# Shaping a minibinder against a DUF2163 protein

The target, a DUF2163 domain-containing protein from Alphaproteobacteria: MIDDLLKAGAIARIARVGYAPFEGDDPIEITFANGAVFNIDIGFEGATDIVVREGTLLEAAYGHLRVEEPAAFAAIERNWSSEDIDLPWLVGGQLTNPRRLAMTNPYRVDVGYVFEVNGRQFALFGEADFITANELGDEENEALRVEIGAPYSAA

The starting minibinder, 69 residues long: SSSREVEEGKGRLLVLKLNDDGIITEARFYPPDDPDFSQDELEANARNYILLQKDPETGRWDVVDPQLN

The predicted pose of the binder on its target:
């Protein structure tokens, strides 16, 4: 799915999204100028990586509940949270030149990616229940001790 | 694993189960209480919860039949 992000063109919006009562660090949606939307969620292999899927998170994670449990879906939709991530320098840029990000704790594991966008580095990675989306080299990113790994080649 | 209780409007209780990494893996949606319920009605209402589990491969939240638990 990273390959699809690299092909989506100019970024229009990046936001944290989720069912508000779940609280904590919500998954992320990236919306592109051409209308494509991708959601980014915590990975399932020990919560040490991210997973990128096509579409909005509401549809991908909960959409089937409209029929199966409409009352639950109504509660989720009614309490849906969407909050823009304050990274205005991403808008209009394209995700390029991805590289894997890794942490060591105690073993080296991939946790996400860093991209070049408009000449700056955008880091997108997960640790446990938290997804970081910020410029690489920010003090917060350095405190999390992520290391840039091998280049990721788009197919 | 651990659990966390959250109130969602009109007194609806959510009970969340978290794995060792703090990720929510299950959610129980209890129906709202009615102040006019008898004790028997409160107990029956509490068995009427909706159980959702997060599919570990897809991230999709699936309905689980409580009678299978």

The site includes a largely helical stretch of the target from Ala60 to Asn79, the loop aromatics Tyr19 and Phe44, and the acidic Asp41 and Asp129. At the start, binder Trp61 pairs its backbone with target Ala61, while binder Leu52 and Val63 rest against target Leu65 and Glu69, respectively.

All structures and binding outcomes here are computer predictions, not measurements. Each variant is built on, and compared with, the current lead, meaning the best design so far. Changes always refer to binder residues.

## 1. Leu14Gln + Lys54Arg + Gln67Arg

With these changes, predicted binding is greatly weakened relative to the starting design. Originally, Leu14 on binder strand 1 lies against target Tyr19 and Pro21, and Lys54 on strand 3 forms a salt bridge with target Asp41 beside Phe44. Gln67 on strand 4 makes no stable contact. The variant cannot be placed reliably on the target, so no single change can be blamed.

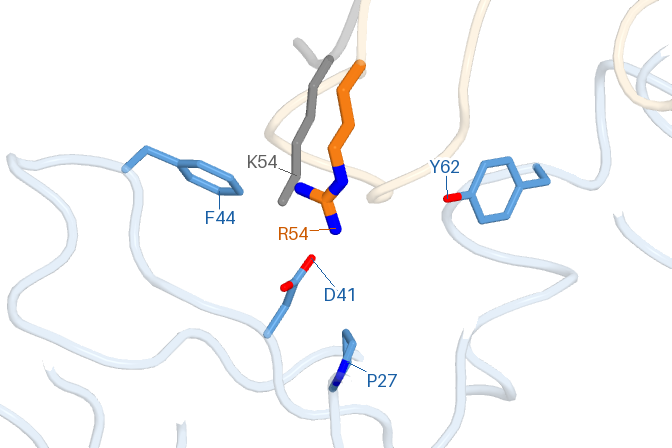
Lys54Arg overlaid on the earlier pose, with the old side chain gray, the new one orange, and target Pro27, Asp41, Phe44 and Tyr62 blue. Dashes in these pictures mark polar contacts in a single prediction; the text goes by what most predictions agree on, which may be fewer bonds.

## 2. Leu14Gln + Gln39Tyr + Lys54Arg

Predicted engagement of the target intensifies greatly, and this variant becomes the current lead. Gln14 trades leucine's nonpolar packing for hydrogen bonds to target Tyr19 and Tyr62. Arg54 keeps lysine's contacts and adds hydrogen bonds to the backbone of target Ile42 and Gly43, despite the like charge of target Arg53 nearby. Its broad guanidinium group can serve more acceptors than lysine's amine. Position 39, in binder helix 1, has no steady partner before or after.

The pose also shifts: binder Arg12 leaves target Arg78 to pair with Asp129, and binder Leu16 moves from target Phe22 to Tyr19 and Ile76. The new polar bonds plausibly help, but variant 1 shares two of these changes, and the contacts do not explain the opposite outcomes.

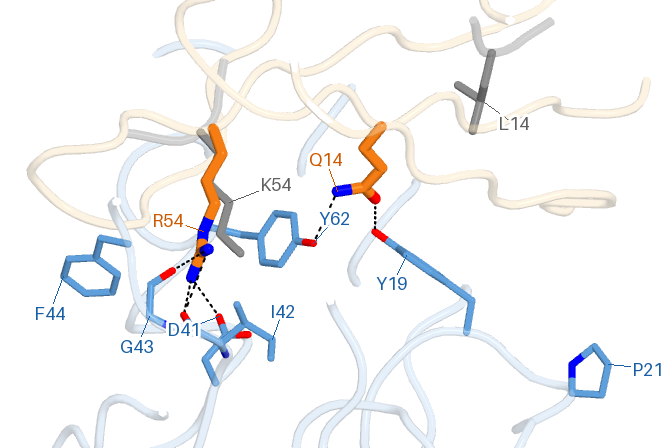
Lys54Arg and Leu14Gln with target Tyr19, Asp41, Ile42, Gly43, Phe44 and Tyr62.

## 3. Arg54Phe + Glu57Asp + Thr58Leu

Assessed computationally, this binder falls far short of the current lead. Phenylalanine cannot supply Arg54's salt bridge or side-chain hydrogen bonds, whereas binder loop residues Glu57 and Thr58 only graze the target near Phe44. Position 54 is therefore the likeliest cause, though the variant has no dependable pose to inspect.

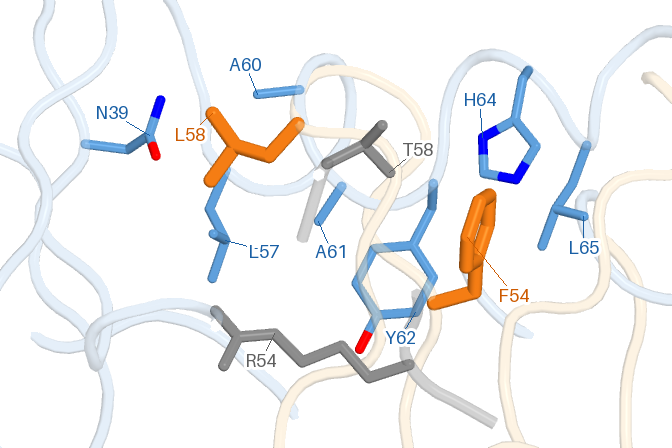
Arg54Phe and Thr58Leu overlaid on the earlier pose, near target Ala61, Tyr62, His64 and Leu65.

## 4. Gln14Glu + Asn45Asp + Pro66Ile

If these changes are built in, the target is expected to find the binder a far looser partner. Neither Asn45 in helix 1 nor Pro66 on strand 4 holds the target in the lead. Glu14 puts a negative charge where a neutral amide bonds to two target tyrosines, which may be costly, but no convincing complex emerges to check this.

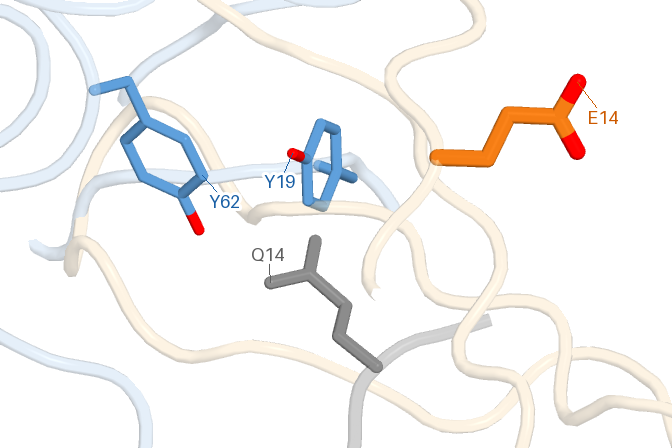
Gln14Glu overlaid on the earlier pose, beside target Tyr19 and Tyr62.

## 5. Pro66Ile

For Pro66Ile alone, predicted binding is improved, and the change is carried forward into the current lead. Where proline makes no lasting contact, isoleucine sits against target Ala71 and Ala72. Small alanines leave an accessible nonpolar patch on a helix, which a branched hydrocarbon probably covers well. Binder Arg12 also gains packing with target Asp129. The loss in variant 4 thus likely involves one or both of its other changes.

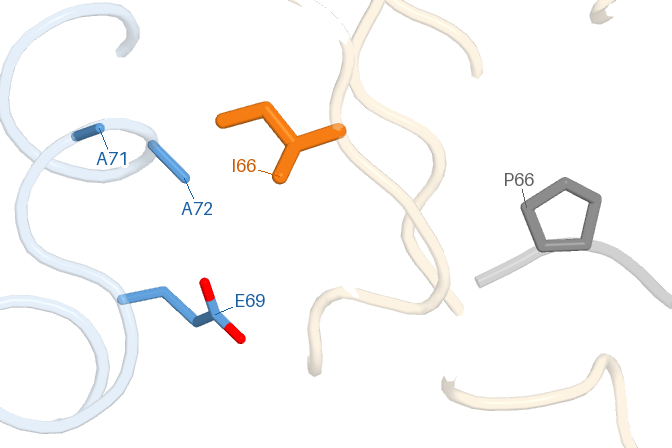
Pro66Ile with the old binder overlaid on the new pose, near target Glu69, Ala71 and Ala72.

## 6. Arg54Tyr

Modelled engagement by the Arg54Tyr variant wanes sharply. No reliable pose remains, and this time position 54 is isolated. A tyrosine ring could in principle stack with target Phe44, but it cannot reproduce arginine's charge pairing with target Asp41 or its spread of hydrogen bonds to the target backbone. That polar network appears to be an anchor.

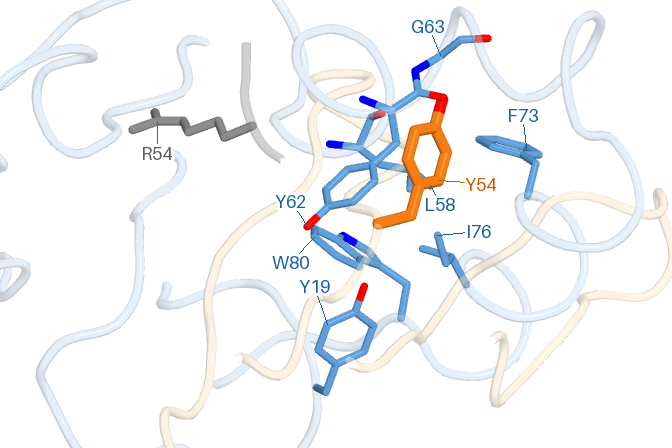
Arg54Tyr overlaid on the earlier pose, with target Tyr19, Tyr62, Phe73, Ile76 and Trp80.

## 7. Glu43Arg

With Glu43Arg, the binder is predicted to perform much like the current lead, which is kept. Neither side chain at this helix 1 position engages the target, probably explaining why even a charge reversal matters little.

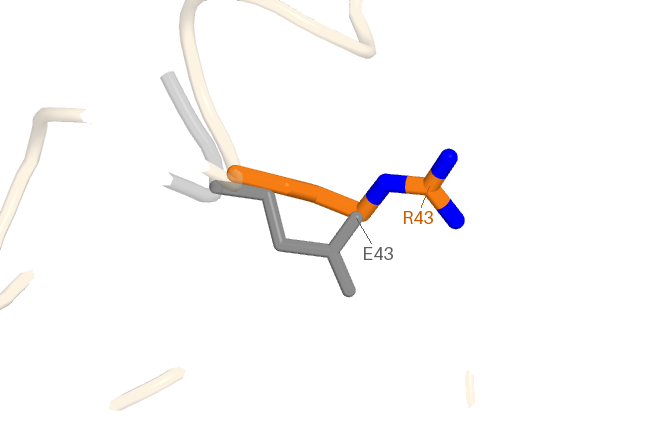
Glu43Arg, with no target residue close enough to draw.

## 8. Asp62His

Given Asp62His, the target should find an essentially unchanged partner, according to the prediction. On binder strand 4, Asp62 hydrogen-bonds to target His64 but sits near the like charge of target Glu68. Histidine only brushes these two and target Leu65. Losing a bond and relieving a repulsion may roughly cancel. Aspartate stays.

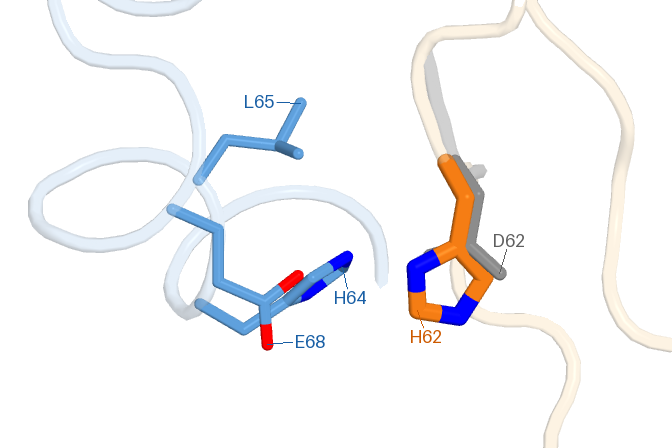
Asp62His beside target His64, Leu65 and Glu68.

## 9. Leu18Ile + Ile24Thr + Pro56Ile

The prediction for this trio is weakened binding relative to the current lead. In a binder loop, Thr24 adds a hydrogen bond to target Asn79 but gives up isoleucine's packing against target Tyr19. Ile56 settles on target Phe44 as binder Arg54 loses that contact, and position 18 stays peripheral.

Binder Gln14 also loses its bond to target Tyr19, and binder Leu16 leaves target Ile76. New contacts with target Arg53 and Ala71 apparently do not compensate, though the changes cannot be judged separately.

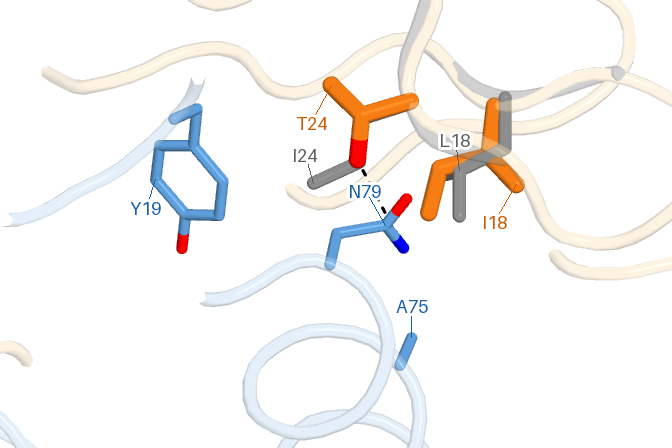
Ile24Thr and Leu18Ile with target Tyr19, Ala75 and Asn79.

## 10. Glu57Asp

Computed engagement by the Glu57Asp variant persists about unchanged, and the lead stands. The shorter loop residue keeps its charge and still only skims target Phe44. This change alone is therefore unlikely to explain variant 3.

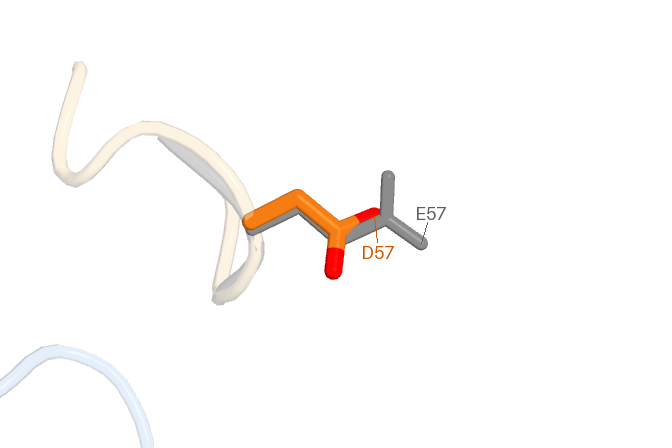
Glu57Asp, with no target residue within drawing range.

## 11. Gln67Arg

On assessment, the Gln67Arg binder roughly matches the current lead in predicted binding and is not adopted. Neither residue contacts the target consistently. Arginine is tolerated here in this background, so the large loss in variant 1 remains unexplained.

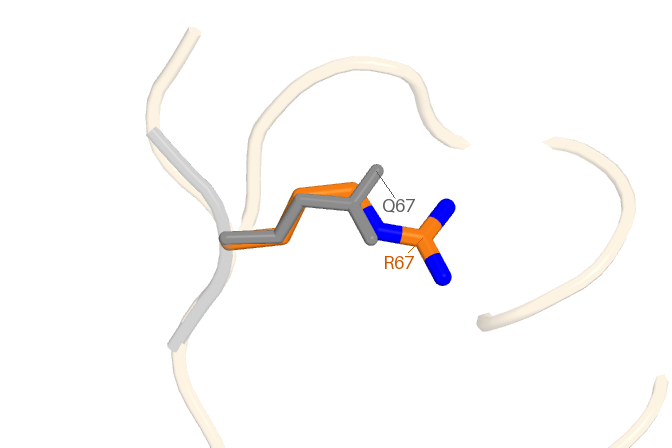
Gln67Arg, with no target residue near enough to show.

## 12. Ile24Leu

If Ile24Leu is introduced, the target is expected to hold the binder about as tightly as before. Leucine preserves the contacts with target Tyr19 and Asn79 and also reaches Phe22. Binder Gln14 and Ala27 gain packing, while binder Arg12 switches its salt bridge from target Asp129 to Asp25. Either aliphatic residue seems adequate, and extra contacts need not bring a gain. Ile24 is retained.

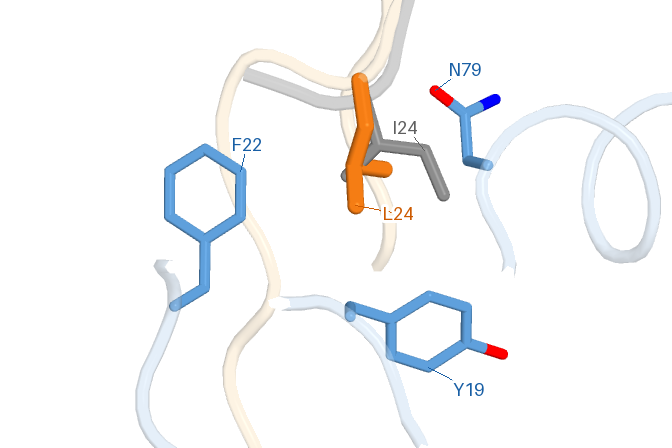
Ile24Leu among target Tyr19, Phe22 and Asn79.

## 13. Gln14Thr + Asp21Glu + Gly59Val

Here predicted binding is severely weakened relative to the current lead. Threonine may be too short to bridge target Tyr19 and Tyr62 as Gln14 does. Asp21 bonds to target Arg78 through its own backbone, which glutamate could in principle preserve. Valine adds bulk where Gly59 lies close to target Phe44, Arg53 and Ala61. Without a trustworthy pose, the cause stays open.

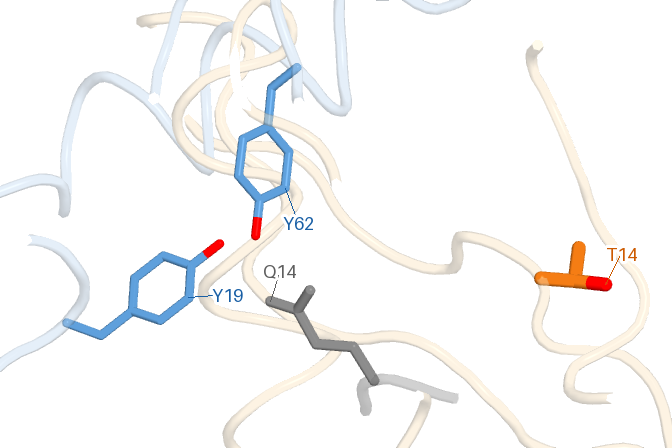
Gln14Thr overlaid on the earlier pose, beside target Tyr19 and Tyr62.

## 14. Gly22Tyr + Ile23Ala + Glu57Leu

This variant's predicted engagement drops steeply. In the lead, the backbone of Gly22 hydrogen-bonds to target Asn79, while Ile23 and Glu57 make only glancing contacts. Glycine allows backbone angles that tyrosine disfavors, so a distorted loop is plausible, but the variant's placement is uncertain and no change is isolated.

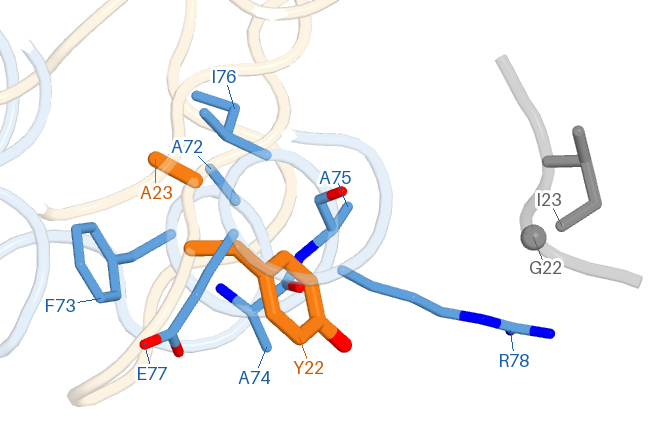
Gly22Tyr and Ile23Ala overlaid on the earlier pose, along target Ala72 through Arg78.

## 15. Ile23Val + Arg54Tyr + Trp61Arg

As modelled, this binder underperforms the current lead. Tyr54 loses all of arginine's steady contacts, Val23 stays marginal, and binder Gln14 loses its bond to target Tyr19. On strand 4, Arg61 keeps tryptophan's backbone bonds to target Ala61 and His64, hydrogen-bonds to Tyr62, and forms a salt bridge with Asp41.

The loss is smaller than for Arg54Tyr alone, perhaps because Arg61 gives target Asp41 a substitute positive partner.

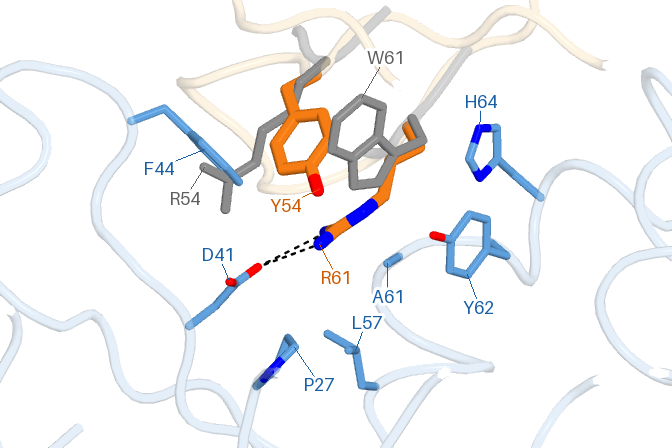
Trp61Arg and Arg54Tyr with target Asp41, Phe44, Ala61, Tyr62 and His64.

## 16. Leu52Phe

With Leu52Phe in place, the target is predicted to find the binder a much looser partner. Leu52, on strand 3, only lightly meets target Tyr62, Leu65 and Ile76, yet the variant finds no well-defined pose. A rigid ring may crowd this space or disturb the binder's own packing. Light contact does not guarantee room to grow.

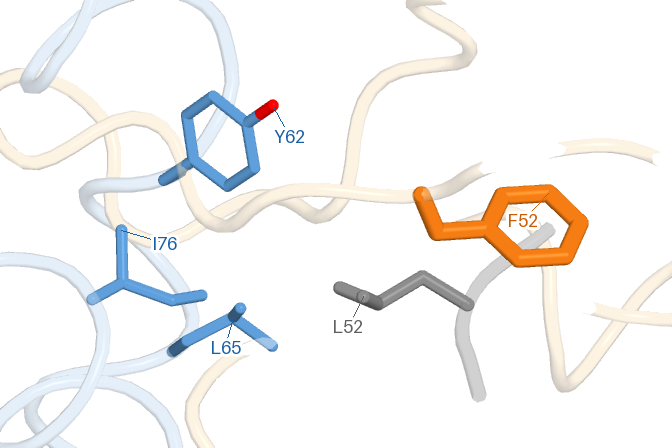
Leu52Phe overlaid on the earlier pose, facing target Tyr62, Leu65 and Ile76.

## 17. Ile23Leu

The computed call for Ile23Leu is much weaker binding than the current lead. Ile23 merely brushes target Arg78 and Asn79, and the variant cannot be positioned with confidence, so contacts do not explain the loss. Isoleucine's branching near the backbone may help shape the loop that presents binder Asp21, Gly22 and Ile24 to the target.

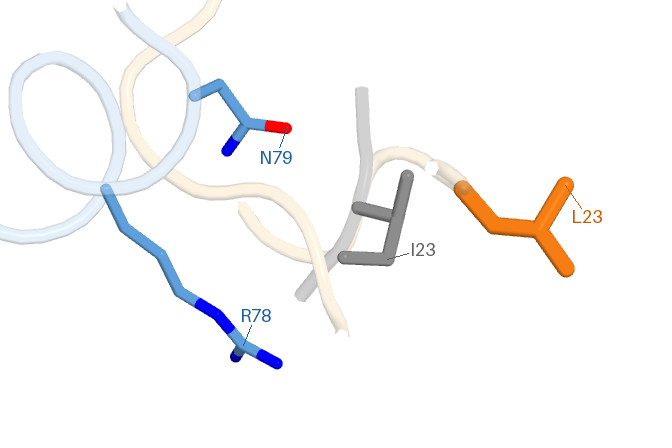
Ile23Leu overlaid on the earlier pose, near target Arg78 and Asn79.

## 18. Arg12Ile + Arg60Tyr + Val63Leu

Predicted engagement by this variant wanes greatly. Ile12 gives up the salt bridge to target Asp129 and lies against Phe44 instead. On strand 4, Tyr60 still rests on target His64, while Leu63 keeps target Glu69 but loses Leu65. Binder Arg54 also loses its bonds to the backbone of target Ile42 and Gly43. The damage may be shared among several sites, including one that is not itself changed.

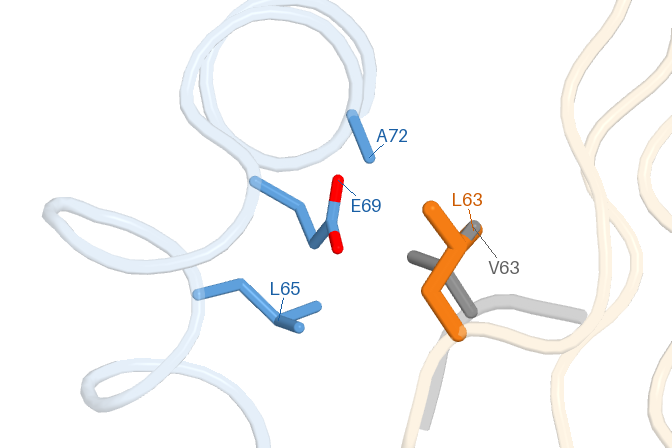
Val63Leu with target Leu65, Glu69 and Ala72.

## The best design

The best design is variant 5, which carries Leu14Gln + Gln39Tyr + Lys54Arg + Pro66Ile. It is predicted to bind far better than the start, with a confidently modelled interface.

Its sequence: SSSREVEEGKGRLQVLKLNDDGIITEARFYPPDDPDFSYDELEANARNYILLQRDPETGRWDVVDIQLN

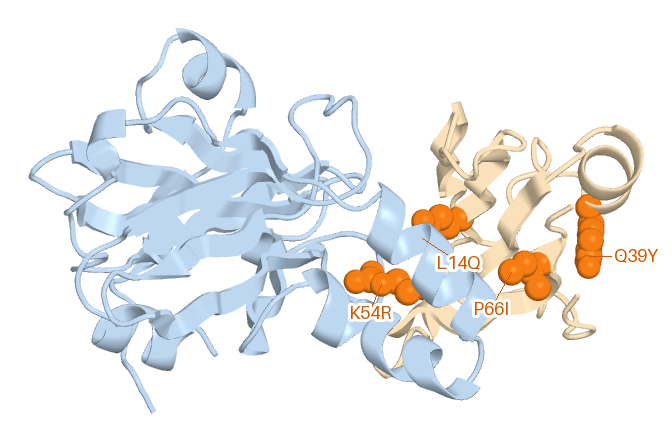
The whole final complex, with the target pale blue, the binder pale orange, and side chains that differ from the start as orange spheres.

## What this target wants from a binder

The predictions favor arginine at binder position 54, pairing with target Asp41 and bonding to the adjacent backbone. They also favor Gln14 between target Tyr19 and Tyr62, and Arg12 near a target carboxylate, although neither is tested alone.

Aliphatic side chains suit the nonpolar patches: binder Ile66 on target Ala71 and Ala72, and isoleucine or leucine at binder position 24 against target Tyr19. Binder Leu16, Ile50 and Val63 add further packing. Backbone hydrogen bonds complete the interface, linking binder Trp61 to target Ala61 and His64, and the binder's 21–24 loop to target Arg78 and Asn79.

The predictions argue against aromatics at binder position 54, phenylalanine at 52, and replacing Ile23, even with leucine. The single changes tried at binder positions 43, 57, 62 and 67 are tolerated but offer no predicted gain.